Side-chain edits to a minibinder against a bacterial four-helix bundle protein

The target was a four-helix bundle protein from bacteria, possibly one domain of a longer chain. Its site lay along a helix near the C-terminus, together with neighboring residues from the N-terminal region.

Target sequence: MGTIKRFEEIEGWQTARELTRLVYALSKEGEFSRDFGLCNQMRRAAVSIMSNIAEGFESRTQRLFIEFLGRARGSAGELSSQAYVALDAGYIHQSQFTQLFDLCQKCSRQITGFMAYLKTYPDQNRLREDEGDYRID

Starting minibinder, 70 residues: MTEEEALFKMSNLAGYAITNEDVDEDITFEEFKELMKKAYEEGFTNVDPDDFSDEELELMYKAFKKMLFQ

Predicted structure:
């Protein structure tokens, strides 16, 4: 019953998809769309959340899954920081910033909770590796 | 309800507690239920404590603490 069979079932991924839709919608308009550097950075960060969750889900080991989830959470933090840049540059309004930032925080919390779940109840369909390997990186 | 189901159901509440709340090891069962209700009402979780028996809530409480404090 709690076993996830597809990465689309992971709530953090679903929130990241909402984030990505919002980033593309906001960054395709006005002066924002002409700042190619910031647009590319924010779009990459949003897409990276989704792709890291999916790649982790498809990995062979619990250690790799958790590592990719950590990368996904890092990308959510990166995007939340970039939202300030878009706000300060005048590309988005305060209400749009709040919407984007709150989704980043929600996504980060969901990923954190999922990592805690995996550490407590490892996915039975993955190979377990020596836990010492986590400390080497 | 199995331990795995309880752990899975509590994953979002654990993430909520880890990032947003000052939750310590001494959290009582009643305080846990209040936190669970708060997170549900804020829309962060979709697990409403009112939908579960006391027996189920006790399993969820143990799973929650295991994820946070091991």
């Amino acid at each position: 019953m709690g076993t996830i069979k597809r990465f689309e079932e992971i709530e953090g991924w679903q929130t990241a998809r909402e984030l990505t839709r919002l980033v593309y919608a906001l960054s395709k308009e006005g002066e924002f769309s002409r700042d190619f550097g910031l647009c590319n950075q924010m779009r990459r960060a949003a897409v990276s959340i989704m792709s890291n969750i999916a790649e982790g889900f498809e990995s062979r080991t619990q250690r790799l899954f958790i590592e990719f989830l950590g990368r996904a959470r890092g990308s959510a933090g990166e995007l939340s920081s970039q939202a300030y840049v878009a706000l300060d540059a005048g590309y988005i309004h305060q209400s749009q910033f709040t919407q984007l930032f709150d989704l980043c925080q929600k996504c980060s919390r969901q990923i954190t909770g999922f990592m805690a779940y995996l550490k407590t109840y490892p996915d039975q369909n993955r190979l377990r590796e020596d836990e010492g390997d986590y400390r080497i990186d | 309800m199995t331990e795995e189901e309880a752990l899975f159901k509590m994953s979002n509440l654990a993430g909520y507690a880890i990032t947003n709340e000052d939750v310590d090891e001494d959290i009582t069962f009643e305080e846990f239920k209040e936190l669970m209700k708060k997170a549900y009402e804020e829309g962060f979780t979709n697990v409403d404590p009112d939908d579960f028996s006391d027996e189920e809530l006790e399993l969820m409480y143990k799973a929650f603490k295991k994820m946070l404090f091991q």

All structures and outcomes were computed rather than measured, with each effect on binding inferred from a modelled complex and an assessment of its interface.

At the start, the binder's first helix laid L7 and F8 against target Y117, and I18 and T19 against target T112. Binder F44 reached from a loop to target R109, while K66 and M67 in the third helix met target T120. A script chose the edits, applying each set to the best design so far, called the parent.

1. The predicted effect of F44Y/M67Y on binding was unfavorable. Binder Y44 still rested on target R109. At position 67, tyrosine added a hydrogen bond to the backbone of target Y117 but gave up methionine's contact with target A116. The binder also shifted, losing the bond from its E4 to target Y117, perhaps to accommodate the larger ring. The starting design remained the parent.

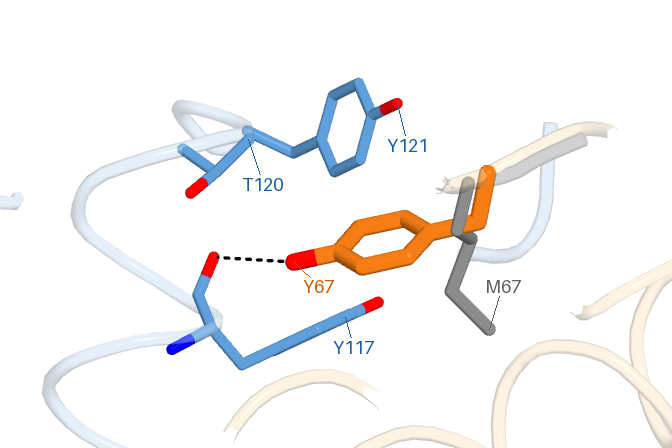
M67Y is shown with the old binder laid onto the new pose, the old side chain gray, the new one orange, and target Y117, T120 and Y121 blue. Each close-up shows one of several predicted models, with close polar atoms joined by dashes; only those that persist from model to model count as bonds in the text.

2. With T19G/E21G/M67I, binding was predicted to improve. Binder I67 covered target A116, Y117 and T120 as methionine had, but with a branched, less flexible side chain. G19 gave up threonine's packing against target R109 and T112, and loop position 21 had no lasting contact either way. Elsewhere, binder F8 gained target F114, and the backbone of binder G43 bonded to target K106. Trimming position 19 may have let the binder settle better, although no edit was tested alone. All three were carried forward.

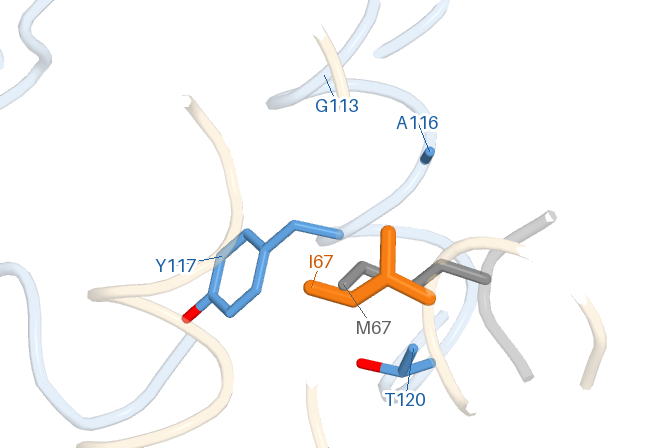
M67I is shown with target G113, A116, Y117 and T120.

3. Engineered into the parent, A14L/I18V greatly loosened predicted binding. In the binder's first helix, A14 had grazed target G113 and I18 had rested on target T112. The variant could not be placed reliably and was dropped. A glycine on a helix lets a partner approach closely, so leucine may have lacked room there, while valine may have reached T112 less well.

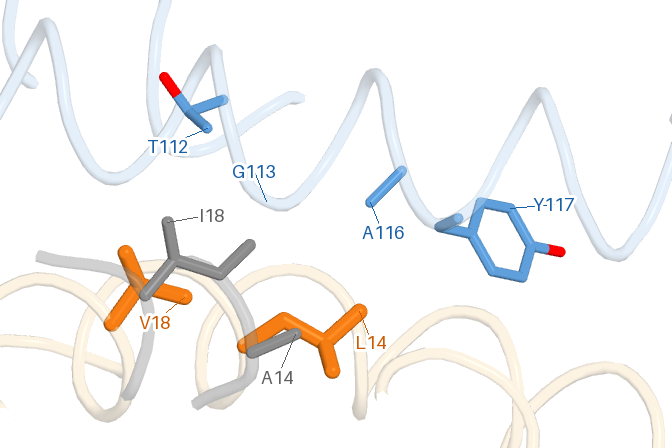
A14L and I18V appear beside target T112, G113, A116 and Y117.

4. As a variant of the parent, E5D/F44Y was modelled as a weaker binder. Binder position 5 only brushed target T3 before and after. In the loop, Y44 gained a hydrogen bond to target R109 but lost phenylalanine's packing against target Q110, and binder E4 let go of target G2 and T3. The new bond apparently did not repay those losses, and the parent stayed.

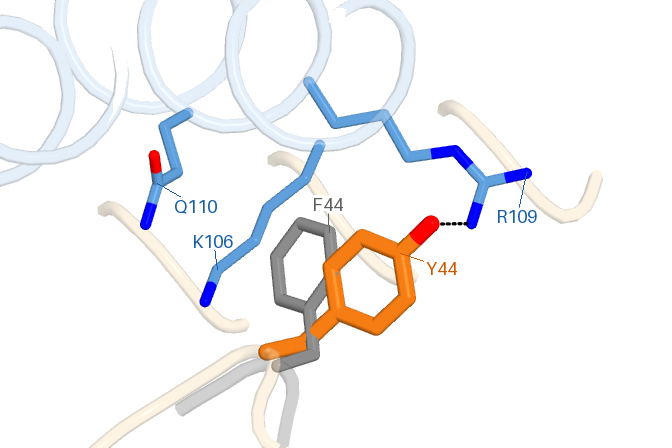
F44Y is shown with target K106, R109 and Q110.

5. Evaluating S11W/G15E/Q70A gave a far looser predicted binder than the parent. No dependable binding geometry emerged. Binder S11 had lain against target Y117, G15 had skimmed target R109 and G113, and the terminal Q70 had made only glancing contacts. Tryptophan and glutamate plausibly overfilled the narrow space between the helices. The edits were discarded.

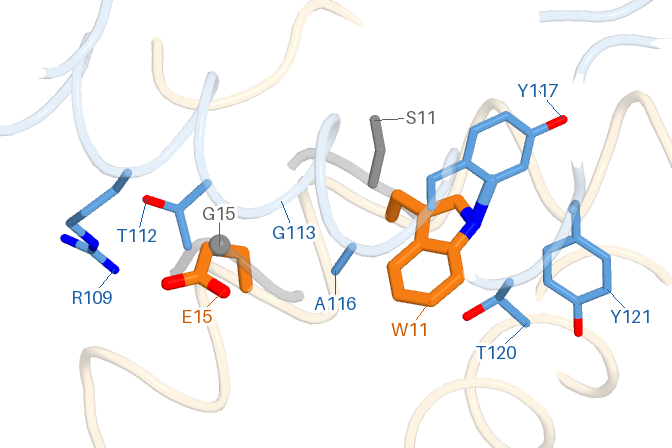
S11W and G15E appear with target residues including R109, G113 and Y117.

6. The E4Y/N20Q variant was expected to lose affinity. Binder E4 had hydrogen-bonded to the backbone of target G2 and T3, whereas tyrosine leaned on target Y121. At the other end of the first helix, lengthening N20 to glutamine removed its bond to target R109. Either loss of polar contact could have mattered, and neither edit was kept.

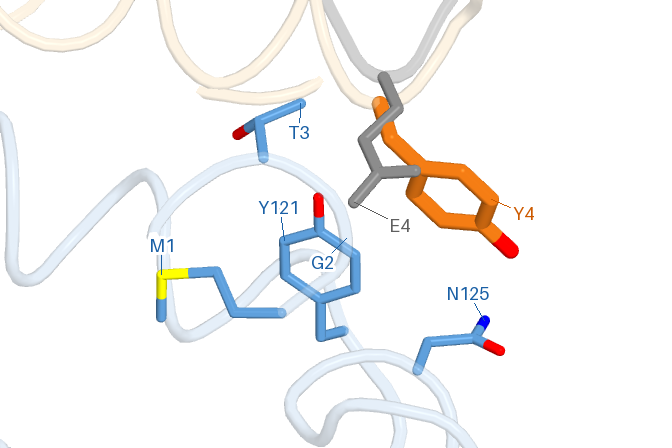
E4Y is shown with target residues including G2, T3 and Y121.

7. For Y16Q/K66H, the computed effect on binding was unfavorable. Binder H66 lay against target T120 much as lysine had, but position 16 lost its backbone hydrogen bond to target R109. Since glutamine has the same backbone as tyrosine, this suggested a small change in how the helix sat. Binder F8 also lost target F114. The parent was retained.

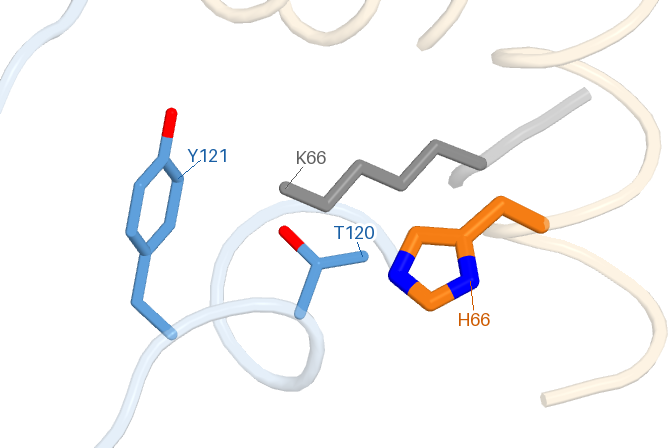
K66H appears beside target T120 and Y121.

8. With E3L/G15L, binding was predicted to be severely compromised. The binder had no trustworthy placement, and the variant was dropped. Binder E3 had made no stable contact, which pointed suspicion toward G15, opposite target R109 and G113. As in variant 5, a side chain there probably held the helices apart.

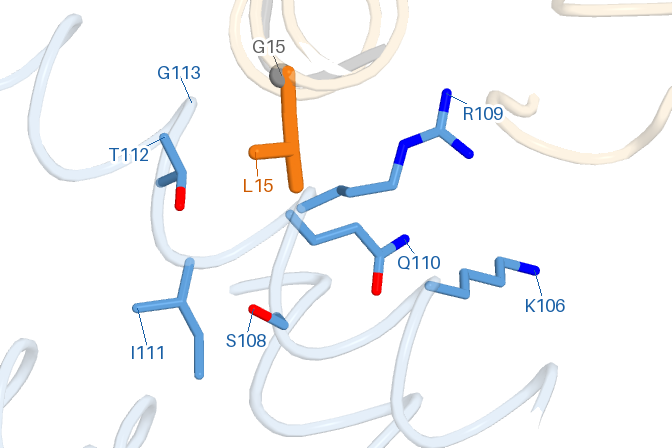
G15L is shown with target residues including R109, T112 and G113.

9. Introduced into the parent, F8M/G15N/I18N sharply weakened modelled binding. No convincing complex formed. Binder F8 had nestled among target I4, F114 and Y117, and I18 had covered target T112. The edits removed that ring, made a hydrophobic contact polar and again enlarged position 15, so any of them could have been responsible. None was kept.

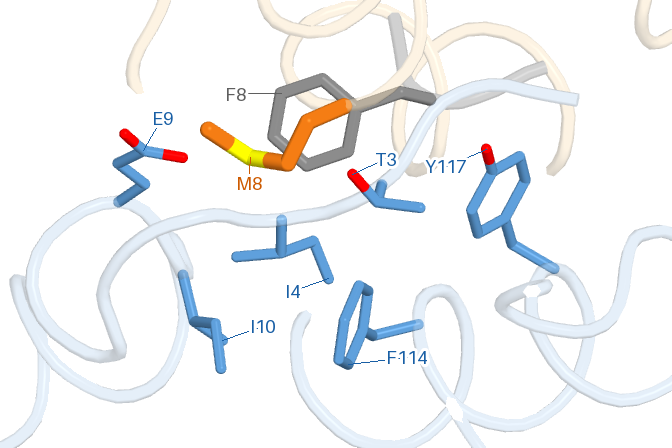
F8M appears with target residues including I4, F114 and Y117.

10. Compared with the parent, F44Q/I67Y was a much weaker predicted binder. Its position on the target was uncertain, and it was set aside. Binder F44 had spanned target K106, R109 and Q110, whose long side chains offer nonpolar surface that probably suits a ring better than an amide. Tyrosine at binder position 67 may again have been too bulky beside target A116.

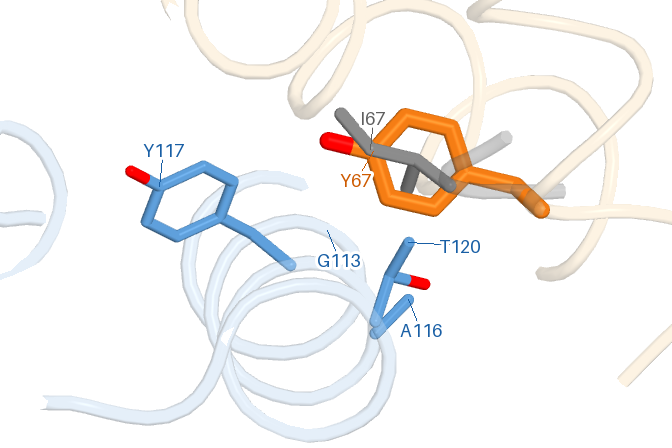
I67Y is shown with target G113, A116, Y117 and T120.

11. On evaluation, E3Y/Q70E was predicted to bind about as tightly as the parent. Binder position 3 still had no lasting contact, and position 70 lost only a faint touch on target K119 and T120. Binder E4 lost part of its hold on target G2 and T3 at no evident cost. Both edited positions seemed tolerant, but the parent stayed.

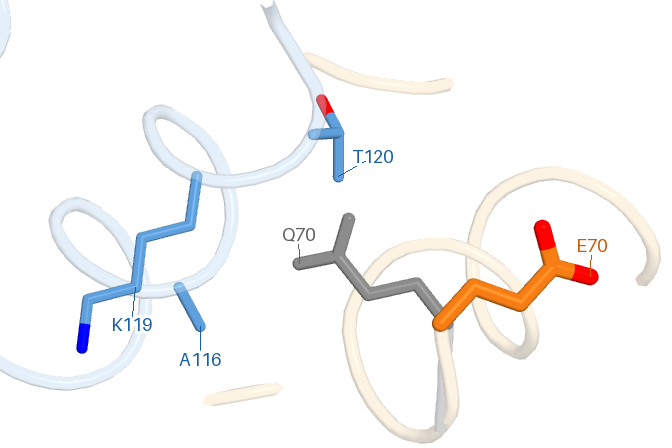
Q70E appears beside target A116, K119 and T120.

12. The S11H/N46D variant was expected to lose a great deal of affinity. Binder H11 touched target G113 and F114 as well as Y117, though the added contacts may have reflected crowding. In the binder's loop, N46 had hydrogen-bonded to target E11, and aspartate put a negative charge beside that glutamate, a likely repulsion. Binder E4 also lost its bonds to the target backbone. Both edits were rejected.

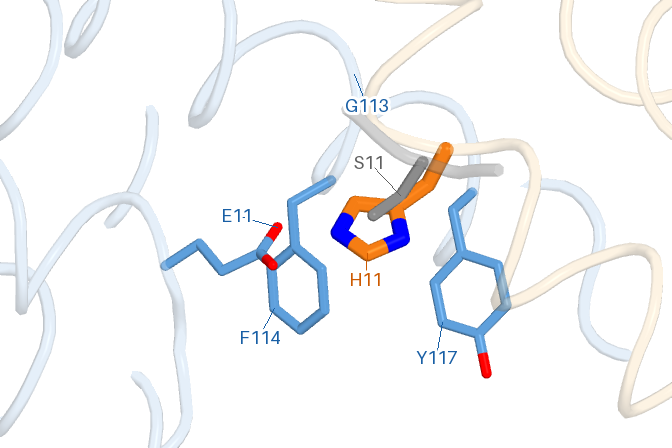
S11H is shown with target E11, G113, F114 and Y117.

13. The modelled effect of E4D/N12S on binding was favorable. The shorter binder D4 left target G2 and T3 to pack against and hydrogen-bond with target Y121. Binder S12 kept a bond to target E11 with less bulk. Binder F8 gained target E9 and the F44 backbone bonded to target Q110, although binder N46 lost its bond to target E11. Shorter side chains may have seated the first helix better, and both were carried forward.

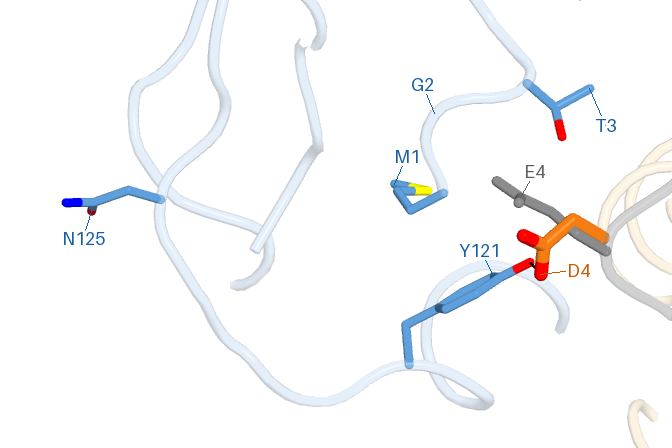
E4D appears with target residues including G2, T3 and Y121.

14. With D4Q/S12T/K66L, predicted binding was essentially untouched. Binder Q4 stayed against target Y121 without the hydrogen bond, and L66 scarcely reached target T120. Meanwhile, binder T12 kept the bond to target E11 and added packing there and on target Q110, while binder T45 and N46 also bonded to that glutamate. Gains and losses appeared to cancel, and the parent was retained.

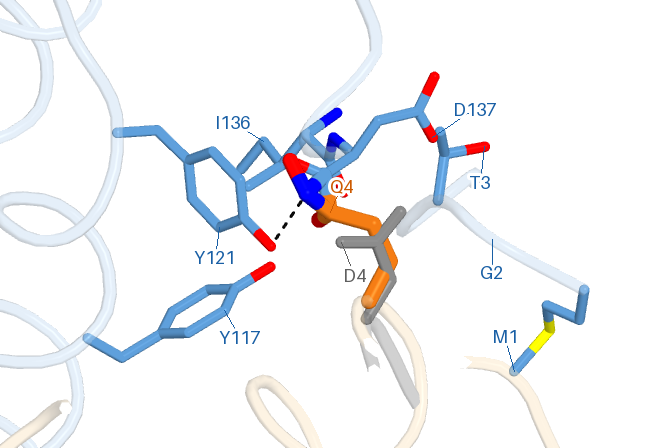
D4Q is shown with target residues including T3, Y117 and Y121.

15. Built into the parent, G19S/G43Y/I67K drastically loosened computed binding. No reliable arrangement was found, and the edits were dropped. Lysine brought a charge to where binder I67 had covered target A116 and Y117. Tyrosine may have distorted the loop in which the backbone of binder G43 bonded to target K106, and serine added bulk near target R109. Their effects could not be separated.

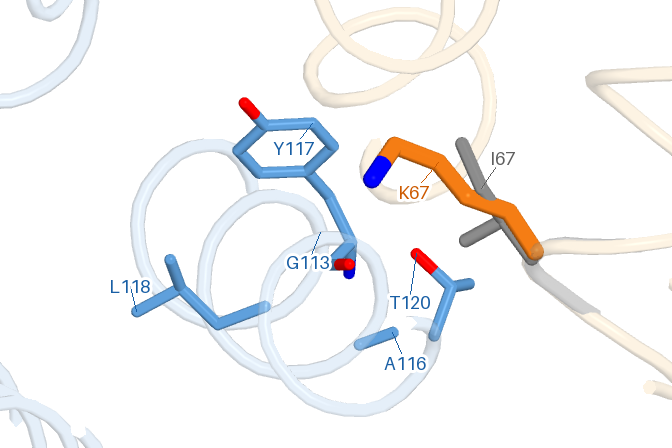
I67K appears with target residues including A116, Y117 and T120.

16. As a variant of the parent, S11A/F29Y was a stronger predicted binder. Binder A11 met target F114 and Y117 as serine had, but without a hydroxyl to bury against their rings, a plausible advantage. Position 29, in the second helix, made no stable target contact, so the contacts did not explain any role it had. Binder E5 gained target T3, and binder T45 and the N46 backbone bonded to target E11. Both edits were carried forward.

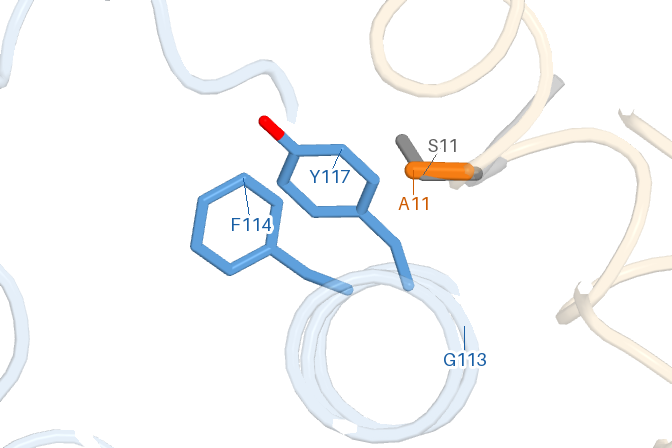
S11A is shown with target G113, F114 and Y117.

17. Evaluating F8N/I67L gave a looser modelled binder than the parent. Binder N8 kept target I4 and Y117 and reached T3, but lost the ring's contacts with target E9 and F114. Binder L67 and K66 both lost target T120. New hydrogen bonds from binder D4 apparently could not replace the missing packing, and the parent stayed.

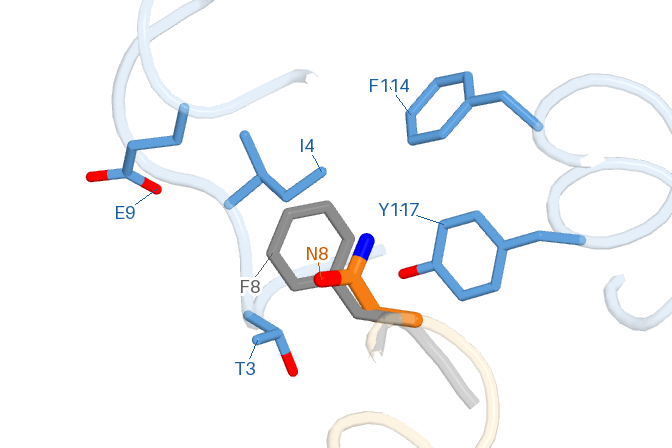
F8N appears with target T3, I4, E9, F114 and Y117.

18. The L7M/F8Y variant was predicted to lose affinity. Binder M7 added target T120 to leucine's contacts with target Y117 and Y121, while binder K66 lost that threonine. Binder Y8 traded packing against target E9 for a bond to its backbone, and binder T45 lost its bond to target E11. The hydroxyl may have fitted this largely nonpolar patch poorly. Neither edit was kept.

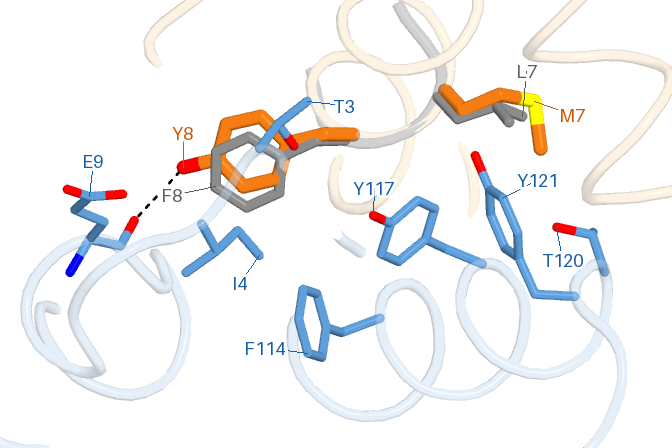
L7M and F8Y are shown with target residues including I4, E9, F114, Y117 and Y121.

The best design overall was variant 16, which carried E4D/S11A/N12S/T19G/E21G/F29Y/M67I and was predicted to bind far better than the start.

Final sequence: MTEDEALFKMASLAGYAIGNGDVDEDITYEEFKELMKKAYEEGFTNVDPDDFSDEELELMYKAFKKILFQ

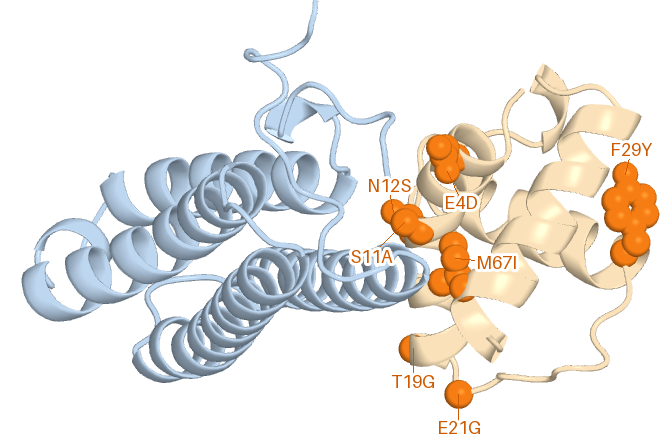
The whole final complex is shown with the target pale blue, the binder pale orange and the side chains that differ from the start as orange spheres.

Because edits always came in groups, the preferences of single positions remained inferences. The predictions favored a binder with hydrophobic anchors: L7 on target Y117 and Y121, F8 among target I4, F114 and Y117, I18 on target T112, F44 across target K106, R109 and Q110, and I67 on target A116, Y117 and T120. Between these anchors, they favored small residues on the binder's first helix, namely A11, A14, G15 and G19.

Around that core, the predictions favored short polar side chains, with binder D4 bonding to target Y121, N20 to target R109, and S12 and T45 to target E11. They disfavored variants with bulk at binder positions 11, 14 or 15, a negative charge beside target E11, or tyrosine or lysine at binder position 67. At binder positions 8 and 44 they favored keeping phenylalanine, even where tyrosine offered an extra hydrogen bond.